# Designing a minibinder against an Erythrobacteraceae response regulator

How do you cover a greasy patch that is surrounded by carboxylates? Hydrophobic side chains gain from burial, while charged ones pay for losing water unless they find a partner. That is the problem at this site on a two-component response regulator from Erythrobacteraceae, formed by a helix and the neighbouring strand and loops. All structures here are computed models, and all binding outcomes are predictions drawn from them.

Target sequence: MKRIMVVDDEALVLFDLVMTVEDLGYEVFCDSISVPDALECLGDDCPDAALLDIDVGGTLVWPLARVLKERGCPIAFVSANGAHQELKGEFADAGFIDKPASSDQIGMTLERLLGTAQVEPQAIAARA

Starting binder, 78 residues: PRRYRRILRRAKRAARILVRRGKIEELPELLVKVFIRLRRNGPNPEEAIRFIYELLTFIYRALKAAARDDDRFRRRRR

Predicted complex (target, then binder):
């Protein structure tokens, strides 16, 4: 079962994201309301993907996102603000979902993130 | 059973955060979200009521704990 990290400081948003991820058939890993809590829970582990709020209680998520990226964990940001410079550079390959996030958007994004972690023959042919 | 326990556990966490932040007005929306998920997962009515009762009991205890902390803080400010 694929393990998804979820981080958002807003209690109702985190509840919705976690429940949606589980409803889609994934396991939630380290659902956290803060960047420090997320880093502590993550430890040396690597989830299969991460859904990250960018502004987490006044702390930008970049330190956590960098750790996840270095470990090869694909990331999608779930945020009300897509204007951050890092989305155009350092995290240009990351997914992005505008809040409020729908179950369909989350599902399609996770399928893409988890599929891009593996190269499939049909996916290669489609690109060619 | 296990799925319903996960819903309850996560709802309790959300409720605790809302109470600690003084966002009590958002608790009805949390309850609606829980009802929607219980309906989608199809528990029998008695089991659904038991989960809601447990959640409301947890919320009540969290509100009492917050009131006690507020009362202790005021006494120290004398």
């Amino acid at each position: 079962m694929k393990r998804i990290m979820v981080v958002d400081d807003e209690a109702l948003v985190l509840f919705d994201l976690v429940m949606t991820v589980e409803d889609l058939g994934y396991e939630v890993f380290c659902d956290s309301i803060s960047v420090p809590d997320a880093l502590e829970c993550l430890g040396d582990d690597c989830p299969d993907a991460a859904l990250l709020d960018i502004d987490v209680g006044g702390t930008l998520v970049w330190p956590l996102a960098r750790v996840l990226k270095e470990r090869g964990c694909p990331i999608a940001f779930v945020s009300a603000n897509g204007a951050h410079q890092e989305l155009k550079g350092e995290f240009a390959d990351a997914g992005f979902i505008d809040k409020p996030a729908s179950s369909d958007q989350i599902g399609m994004t996770l399928e893409r993130l988890l599929g891009t972690a593996q190269v499939e023959p049909q996916a290669i042919a489609a690109r060619a | 059973p296990r799925r319903y326990r996960r819903i309850l556990r996560r709802a309790k966490r959300a409720a605790r955060i809302l109470v600690r932040r003084g966002k009590i007005e958002e608790l009805p929306e949390l309850l609606v979200k829980v009802f929607i998920r219980l309906r989608r997962n199809g528990p029998n009515p008695e089991e659904a009521i038991r989960f809601i009762y447990e959640l409301l009991t947890f919320i009540y205890r969290a509100l009492k704990a917050a009131a006690r902390d507020d009362d202790r803080f005021r006494r120290r400010r004398r």

The binder meets the site with its first two helices. Residues belong to the binder unless labelled as the target's.

## Trial 1: A11V/R13E/E26S/R37K

On helix 1, A11 touches target F15 and R13 grips target D31. On helix 2, E26 meets target L12, while R37 lies across target F15 and M19 and pairs with D23.

Per the modelling, these swaps appear to compromise binding severely, so the starting design stays. V11 keeps its contact, S26 hardly reaches, and K37 loses target F15. E13 puts a negative charge beside target D31, making repulsion a likely contributor.

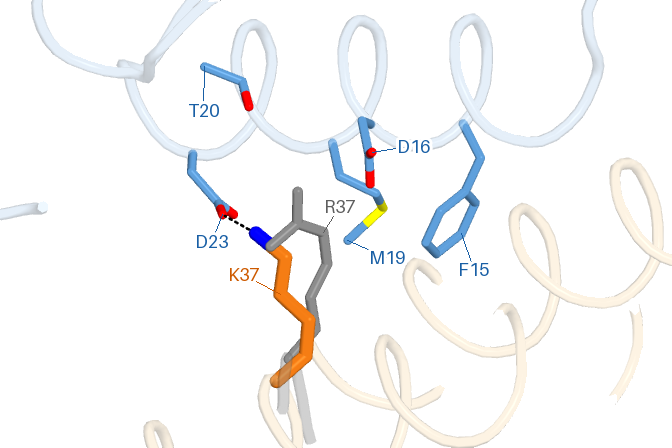
R37K near target F15, M19 and D23, with the old side chain gray, the new one orange and target residues blue. Here and below, any dashes link polar atoms that lie close in one sampled model; only those that persist from model to model count as bonds in the text.

## Trial 2: R10Y/L18E/L30K

R10 covers target F15, V18 and M19 and forms salt bridges with E22 and D31. L18 rests against target A11 and L12, and L30 against target L12 and F15.

We'd expect this variant to bind far more weakly than the starting design. It cannot be placed reliably on the target. Charging two hydrophobic contacts while removing R10's charge plausibly undermines the interface.

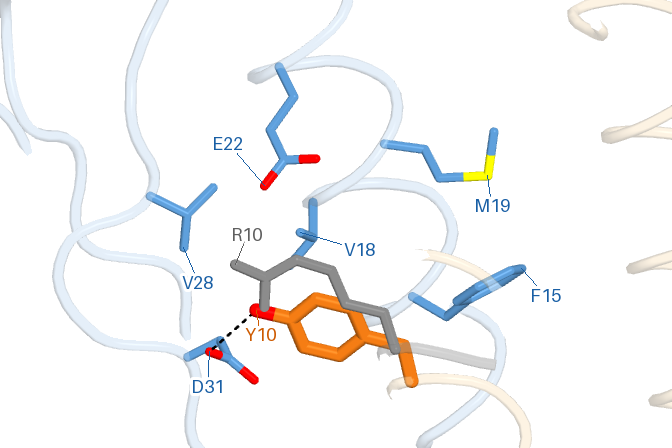
R10Y with target F15, V18, M19, E22 and D31.

## Trial 3: R3K/R13Y/R37S/R40F

R3, R37 and R40 all pair with target D23, and R13 with target D31.

The variant probably binds less strongly, going by the prediction, and is dropped. Y13 finds target I33, but K3 and S37 only graze the surface and F40 has no lasting contact. The lost salt bridges likely outweigh the new packing.

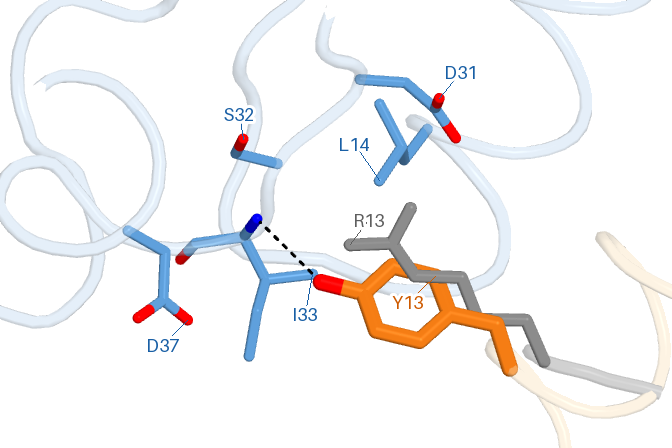
R13Y beside target D31, S32 and I33.

## Trial 4: I7L/E26K/E29R/R37N

I7 only brushes target F15 and M19. E26 and E29 flank target L12, and R37 spans target F15, M19 and D23.

These swaps are predicted to weaken binding greatly and are discarded. L7 settles against target F15 and M19, and K26 and R29 still touch target L12. N37 loses the salt bridge and most of its packing, the most visible cost.

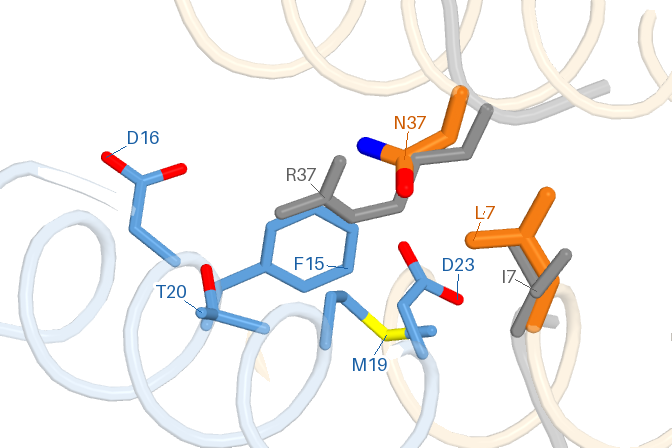
R37N and I7L around target F15, M19 and D23.

## Trial 5: I7L/I17R/K33M/R40E

I7 sits at the edge of target F15 and M19, and I17 touches target A11 and I33. K33 lies over target L12 and F15 and pairs with D16, while R40 pairs with target D23.

We'd expect stronger binding here, making this the best design so far, with all four swaps carried forward. L7 nestles against target F15 and M19. R17 keeps target I33 and adds a salt bridge and backbone hydrogen bond to D31. M33 covers lysine's old patch without a charge to desolvate, and E40 makes no lasting contact. These changes apparently outweigh the salt bridges given up, though no swap earns individual credit.

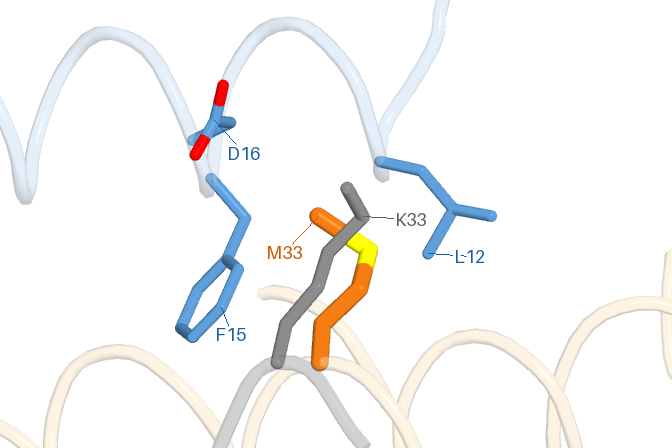
K33M against target L12, F15 and D16.

## Trial 6: R6Y/R21N/E26M/R37Y

In the updated design, R6 pairs with target E22, R21 touches target I33, and E26 skims target L12. R37 bridges target D16 and D23 and touches M19.

The variant probably binds far less strongly in the model and is set aside. No dependable binding mode emerges, perhaps because so much positive charge is removed opposite an acidic surface.

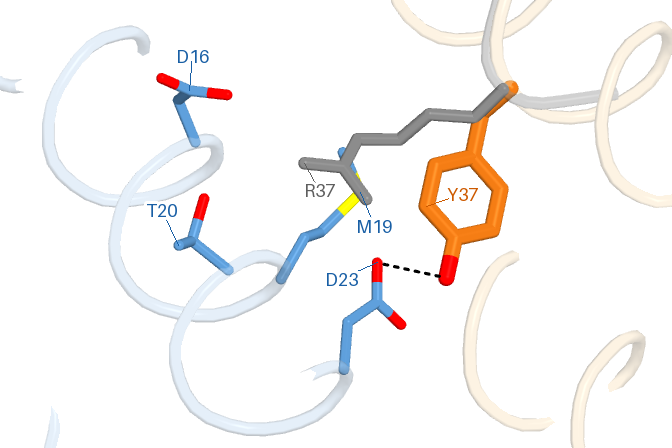
R37Y with target D16, M19 and D23.

## Trial 7: L7V/R13N/E29F

L7 contacts target F15 and M19, R13 holds target D31, and E29 lies against target L12.

Per the modelling, this set appears to compromise binding, so it is not kept. V7 retains only target M19, N13 loses its hold, and F29 scarcely meets target L12. Shorter side chains at 7 and 13 likely fall short of their partners.

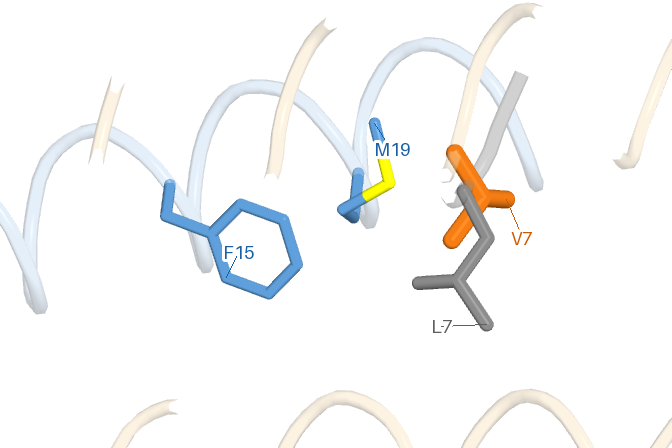
L7V next to target F15 and M19.

## Trial 8: R10I/A11D/R17E/R21Q

R10 and R17 both pair with target D31, and R10 also covers the hydrophobic patch. A11 grazes target F15, and R21 touches target I33.

We'd expect binding far weaker than that of the best design so far. The model finds no convincing placement. Removing three arginines and adding two carboxylates probably sets the binder against the target's negative charge.

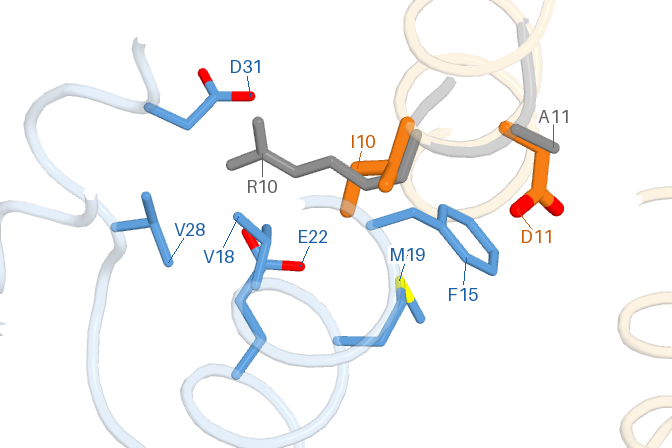
R10I and A11D, laid onto the earlier design's pose, near target F15, M19, E22 and D31.

## Trial 9: R6Q/L7F/R17E

R6 pairs with target E22, L7 meets target F15 and M19, and R17 engages target D31 and I33.

The variant is predicted to bind less strongly and is dropped. F7 keeps leucine's partners, but Q6 hardly reaches target E22 and E17 retains only target I33. Although R21 gains a salt bridge to target D9, R10, M33 and R37 each lose contact elsewhere. Weaker charge pairing is a likely cause.

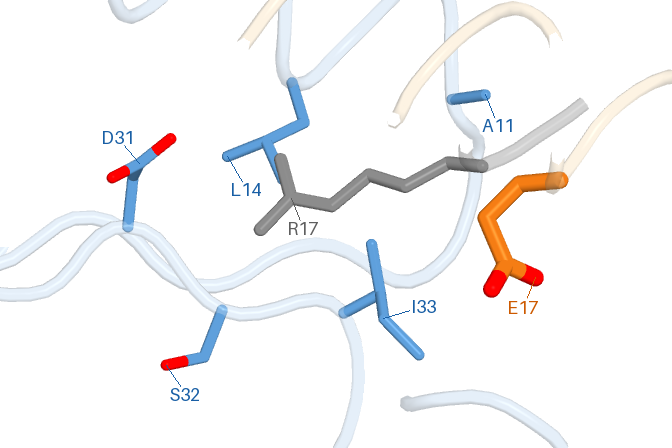
R17E near target A11, D31 and I33.

## Trial 10: R6K/R9G/R13Q/L30K

R6 and R13 pair with target E22 and D31 respectively. R9 has no regular partner, and L30 sits against target L12 and F15.

These swaps appear to cut predicted binding sharply, and none is kept. The complex is too uncertain to read contacts from. Lysine on a hydrophobic patch, a lost charge at 13 and a helix-loosening glycine could all contribute.

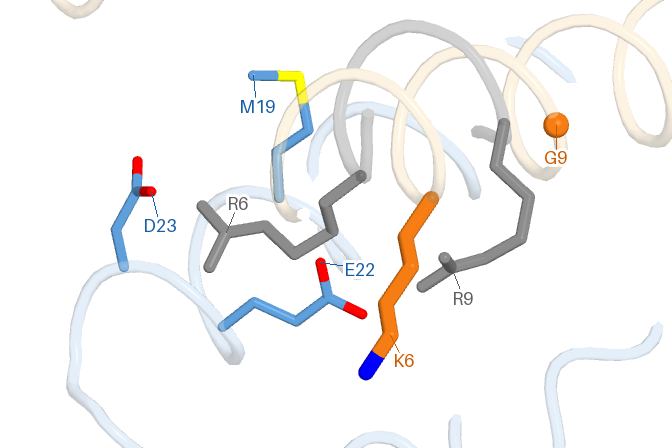
R6K and R9G with target M19, E22 and D23.

## Trial 11: R3Y/R13K/R21Q

R3 has no lasting contact in this background. R13 holds target D31 by both side chain and backbone, and R21 touches target I33.

We'd expect this variant to bind more strongly, so it becomes the best design so far and all three swaps carry forward. Y3 reaches target M19. K13 gives up the backbone hydrogen bond but keeps the salt bridge, and Q21 only skims the surface. Extra hydrophobic cover with the charge pair preserved may explain the gain.

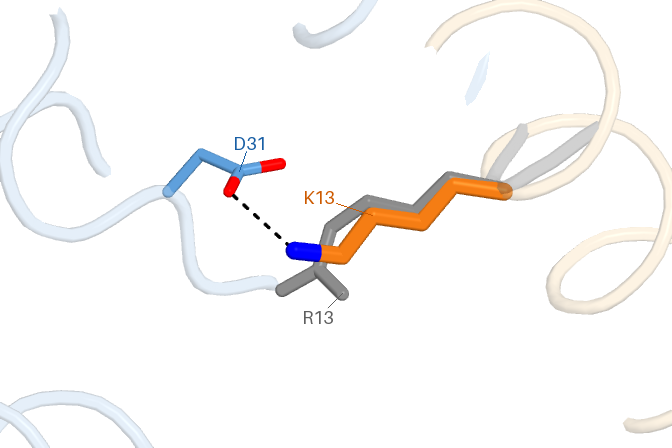
R13K beside target D31.

## Trial 12: R10H/A11G/R17I/K64R

R10 spans target F15, V18, M19, E22 and D31, and R17 engages target D31 and I33. A11 grazes target F15, while K64 on helix 3 has no regular partner.

The variant probably binds about as strongly in the model, so the best design so far stands. H10 keeps the hydrophobic contacts and hydrogen-bonds to target E22, and I17 meets target A11 and I33. G11 and R64 change little. K13 gains a backbone hydrogen bond to target D31, and R37 reaches target F15. Together these seem to offset the lost salt bridges.

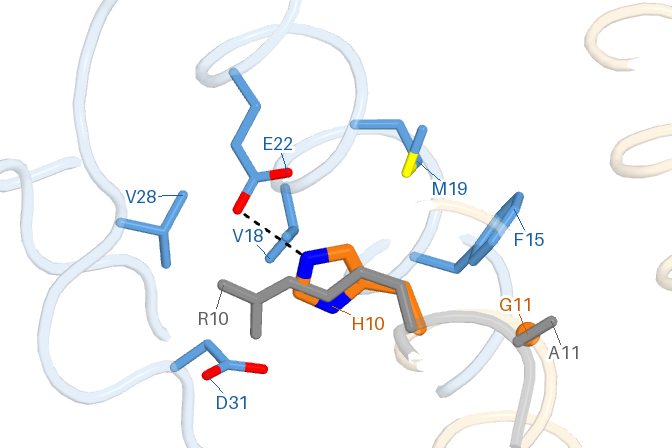
R10H and A11G near target F15, V18, M19 and E22.

## Trial 13: Y3R/A11I/E29Y/L30K

Y3 touches target M19, and A11 lies just at target F15. E29 and L30 meet target L12, with L30 also reaching F15.

Per the modelling, these swaps appear to compromise binding badly and are discarded. No trustworthy pose results. L30K is again a suspect, though the larger I11 could also crowd the interface.

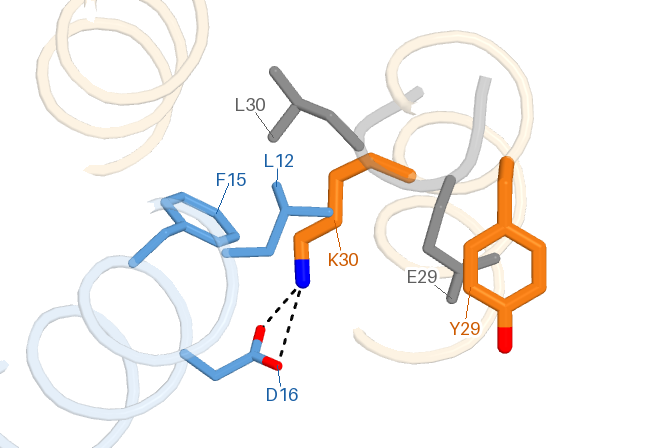
L30K and E29Y by target L12, F15 and D16.

## Trial 14: R6F/E29W/M33L

R6 now pairs with both target E22 and D23. E29 touches target L12, and M33 covers target L12, F15 and D16.

We'd expect weaker binding than for the best design so far, which stays. L33 keeps methionine's partners and A11 closes on target F15, but F6 disengages and W29 hardly touches target L12. The aromatics seem to offer little in return for R6's salt bridges.

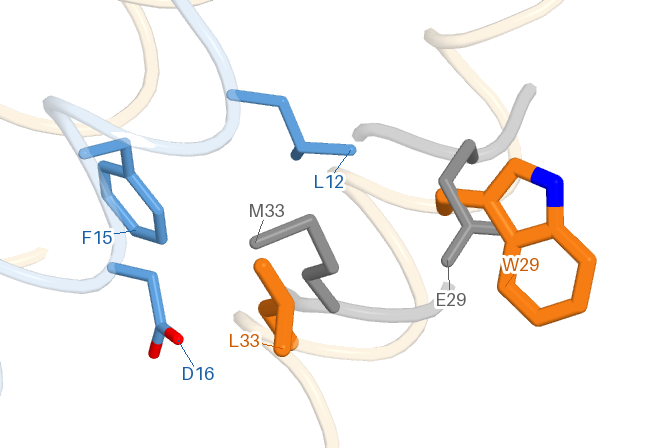
M33L and E29W with target L12, F15 and D16.

## Trial 15: R6N/A14S/E29W/M33V

R6 pairs with target E22 and D23, A14 sits against target F15, E29 meets target L12, and M33 spans target L12, F15 and D16.

The variant is predicted to bind far less strongly and is dropped. N6 hydrogen-bonds to target E22, and S14 to the backbone of target A11. W29 again makes slight contact, and V33 keeps only target F15. The new hydrogen bonds likely cannot replace the lost charge and reach.

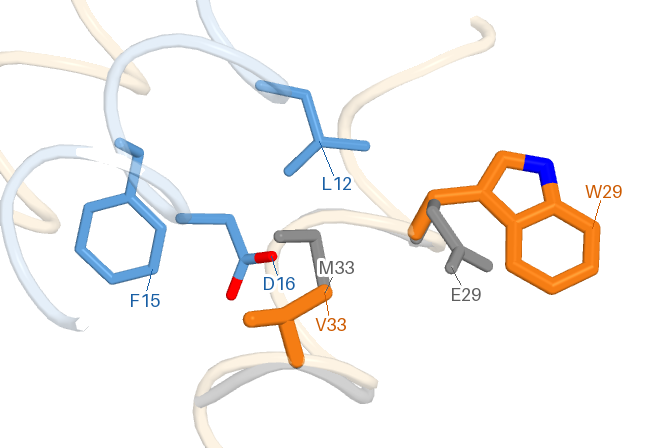
M33V and E29W facing target L12, F15 and D16.

## Trial 16: R6Y/L7K/A11S/R17Y

R6 pairs with target E22 and D23, and R17 with target D31. L7 covers target F15 and M19, and A11 skims target F15.

These swaps appear to weaken predicted binding greatly, so none is kept. Y6 disengages, and K7 takes over its salt bridges but leaves target F15. S11 changes little, Y17 meets target A11 and I33 without holding D31, and Y3 loses target M19. Poorer hydrophobic cover may be the main cost.

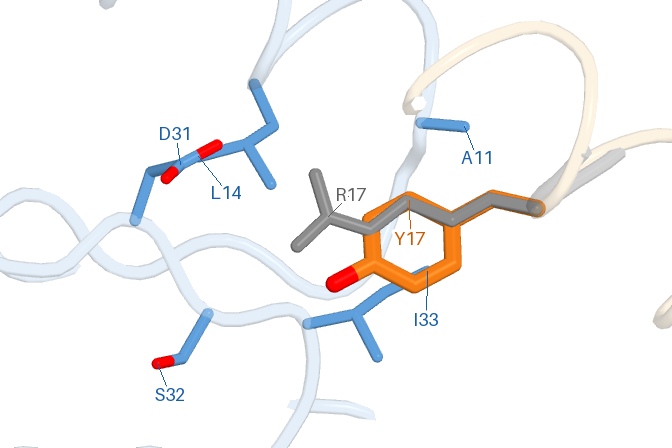
R17Y near target A11, D31 and I33.

## Trial 17: R10Q/L18F/L30K/V34I

R10, L30 and V34 all contact target F15, with R10 also pairing with target E22 and D31. L18 lies against target A11 and L12.

We'd expect far weaker binding, leaving the best design so far unchanged. The binder shifts: K30 pairs with target E10, F18 and I34 meet target L12, and Q10 retains target F15 and a hydrogen bond to E22. Y3, R6 and E29 lose packing, and E26 approaches the like-charged target E10. The lysine may be pulling toward a charge partner at the expense of the original fit.

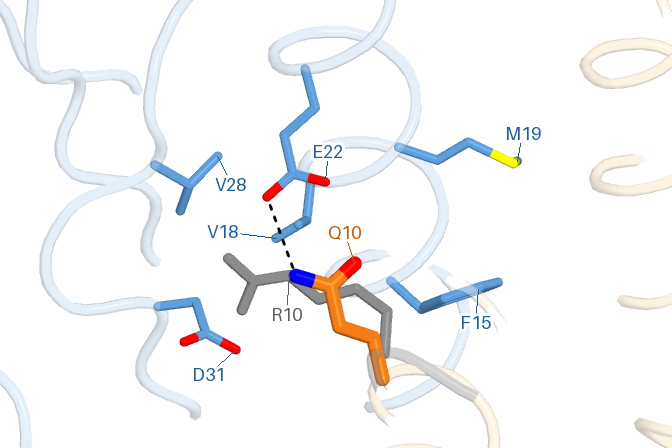
R10Q with target F15, V18, M19, E22 and D31.

## Trial 18: L7Q/E26R/E29D

L7 contacts target F15 and M19. E29 rests against target L12, which E26 only brushes.

The variant probably binds less strongly, going by the prediction, and is not kept. R26 gains contact with target L12, but D29 hardly reaches it and Q7 loses target F15. Y3's packing and R6's salt bridge to target E22 also go. A polar side chain at 7 likely suits this patch poorly.

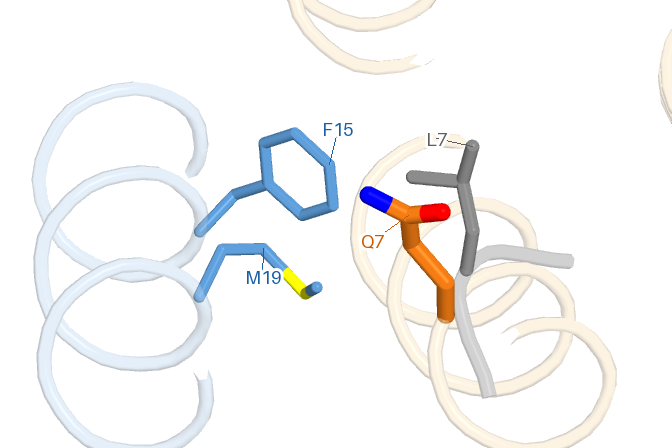
L7Q beside target F15 and M19.

## What this target wants from a binder

The best design overall comes from trial 11 and carries R3Y/I7L/R13K/I17R/R21Q/K33M/R40E. It has a confidently modelled interface and is predicted to bind more strongly than the start.

Final sequence: PRYYRRLLRRAKKAARRLVRQGKIEELPELLVMVFIRLRENGPNPEEAIRFIYELLTFIYRALKAAARDDDRFRRRRR

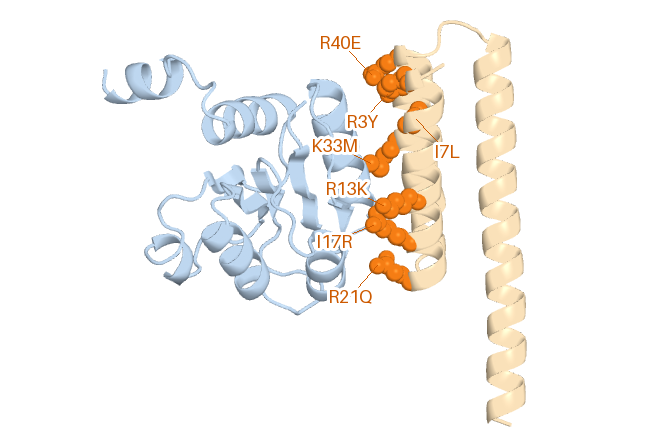
The final complex, with the target pale blue, the binder pale orange and side chains that differ from the start as orange spheres.

Swaps always came in groups, so single-position preferences are inferences. The predictions favor hydrophobic cover over target L12, F15 and M19, supplied by L7, A14, L18, L30, M33 and V34, with Y3 at the edge. Leucine at 7 and a long, uncharged side chain at 33 fit well.

Around that core, they favor long, positive side chains: R6 at target E22 and D23, arginine or lysine at 13 for target D31, and R37 reaching target D16 and M19. R10 and R17 combine packing with charge pairing, although histidine and isoleucine there came out about even in one variant.

The predictions argue against lysine at 30, which appeared only in variants that fared far worse. They also disfavor acidic residues facing target D31, short or polar replacements at 7, loss of charge at 6, 13 or 37, and aromatics at 29.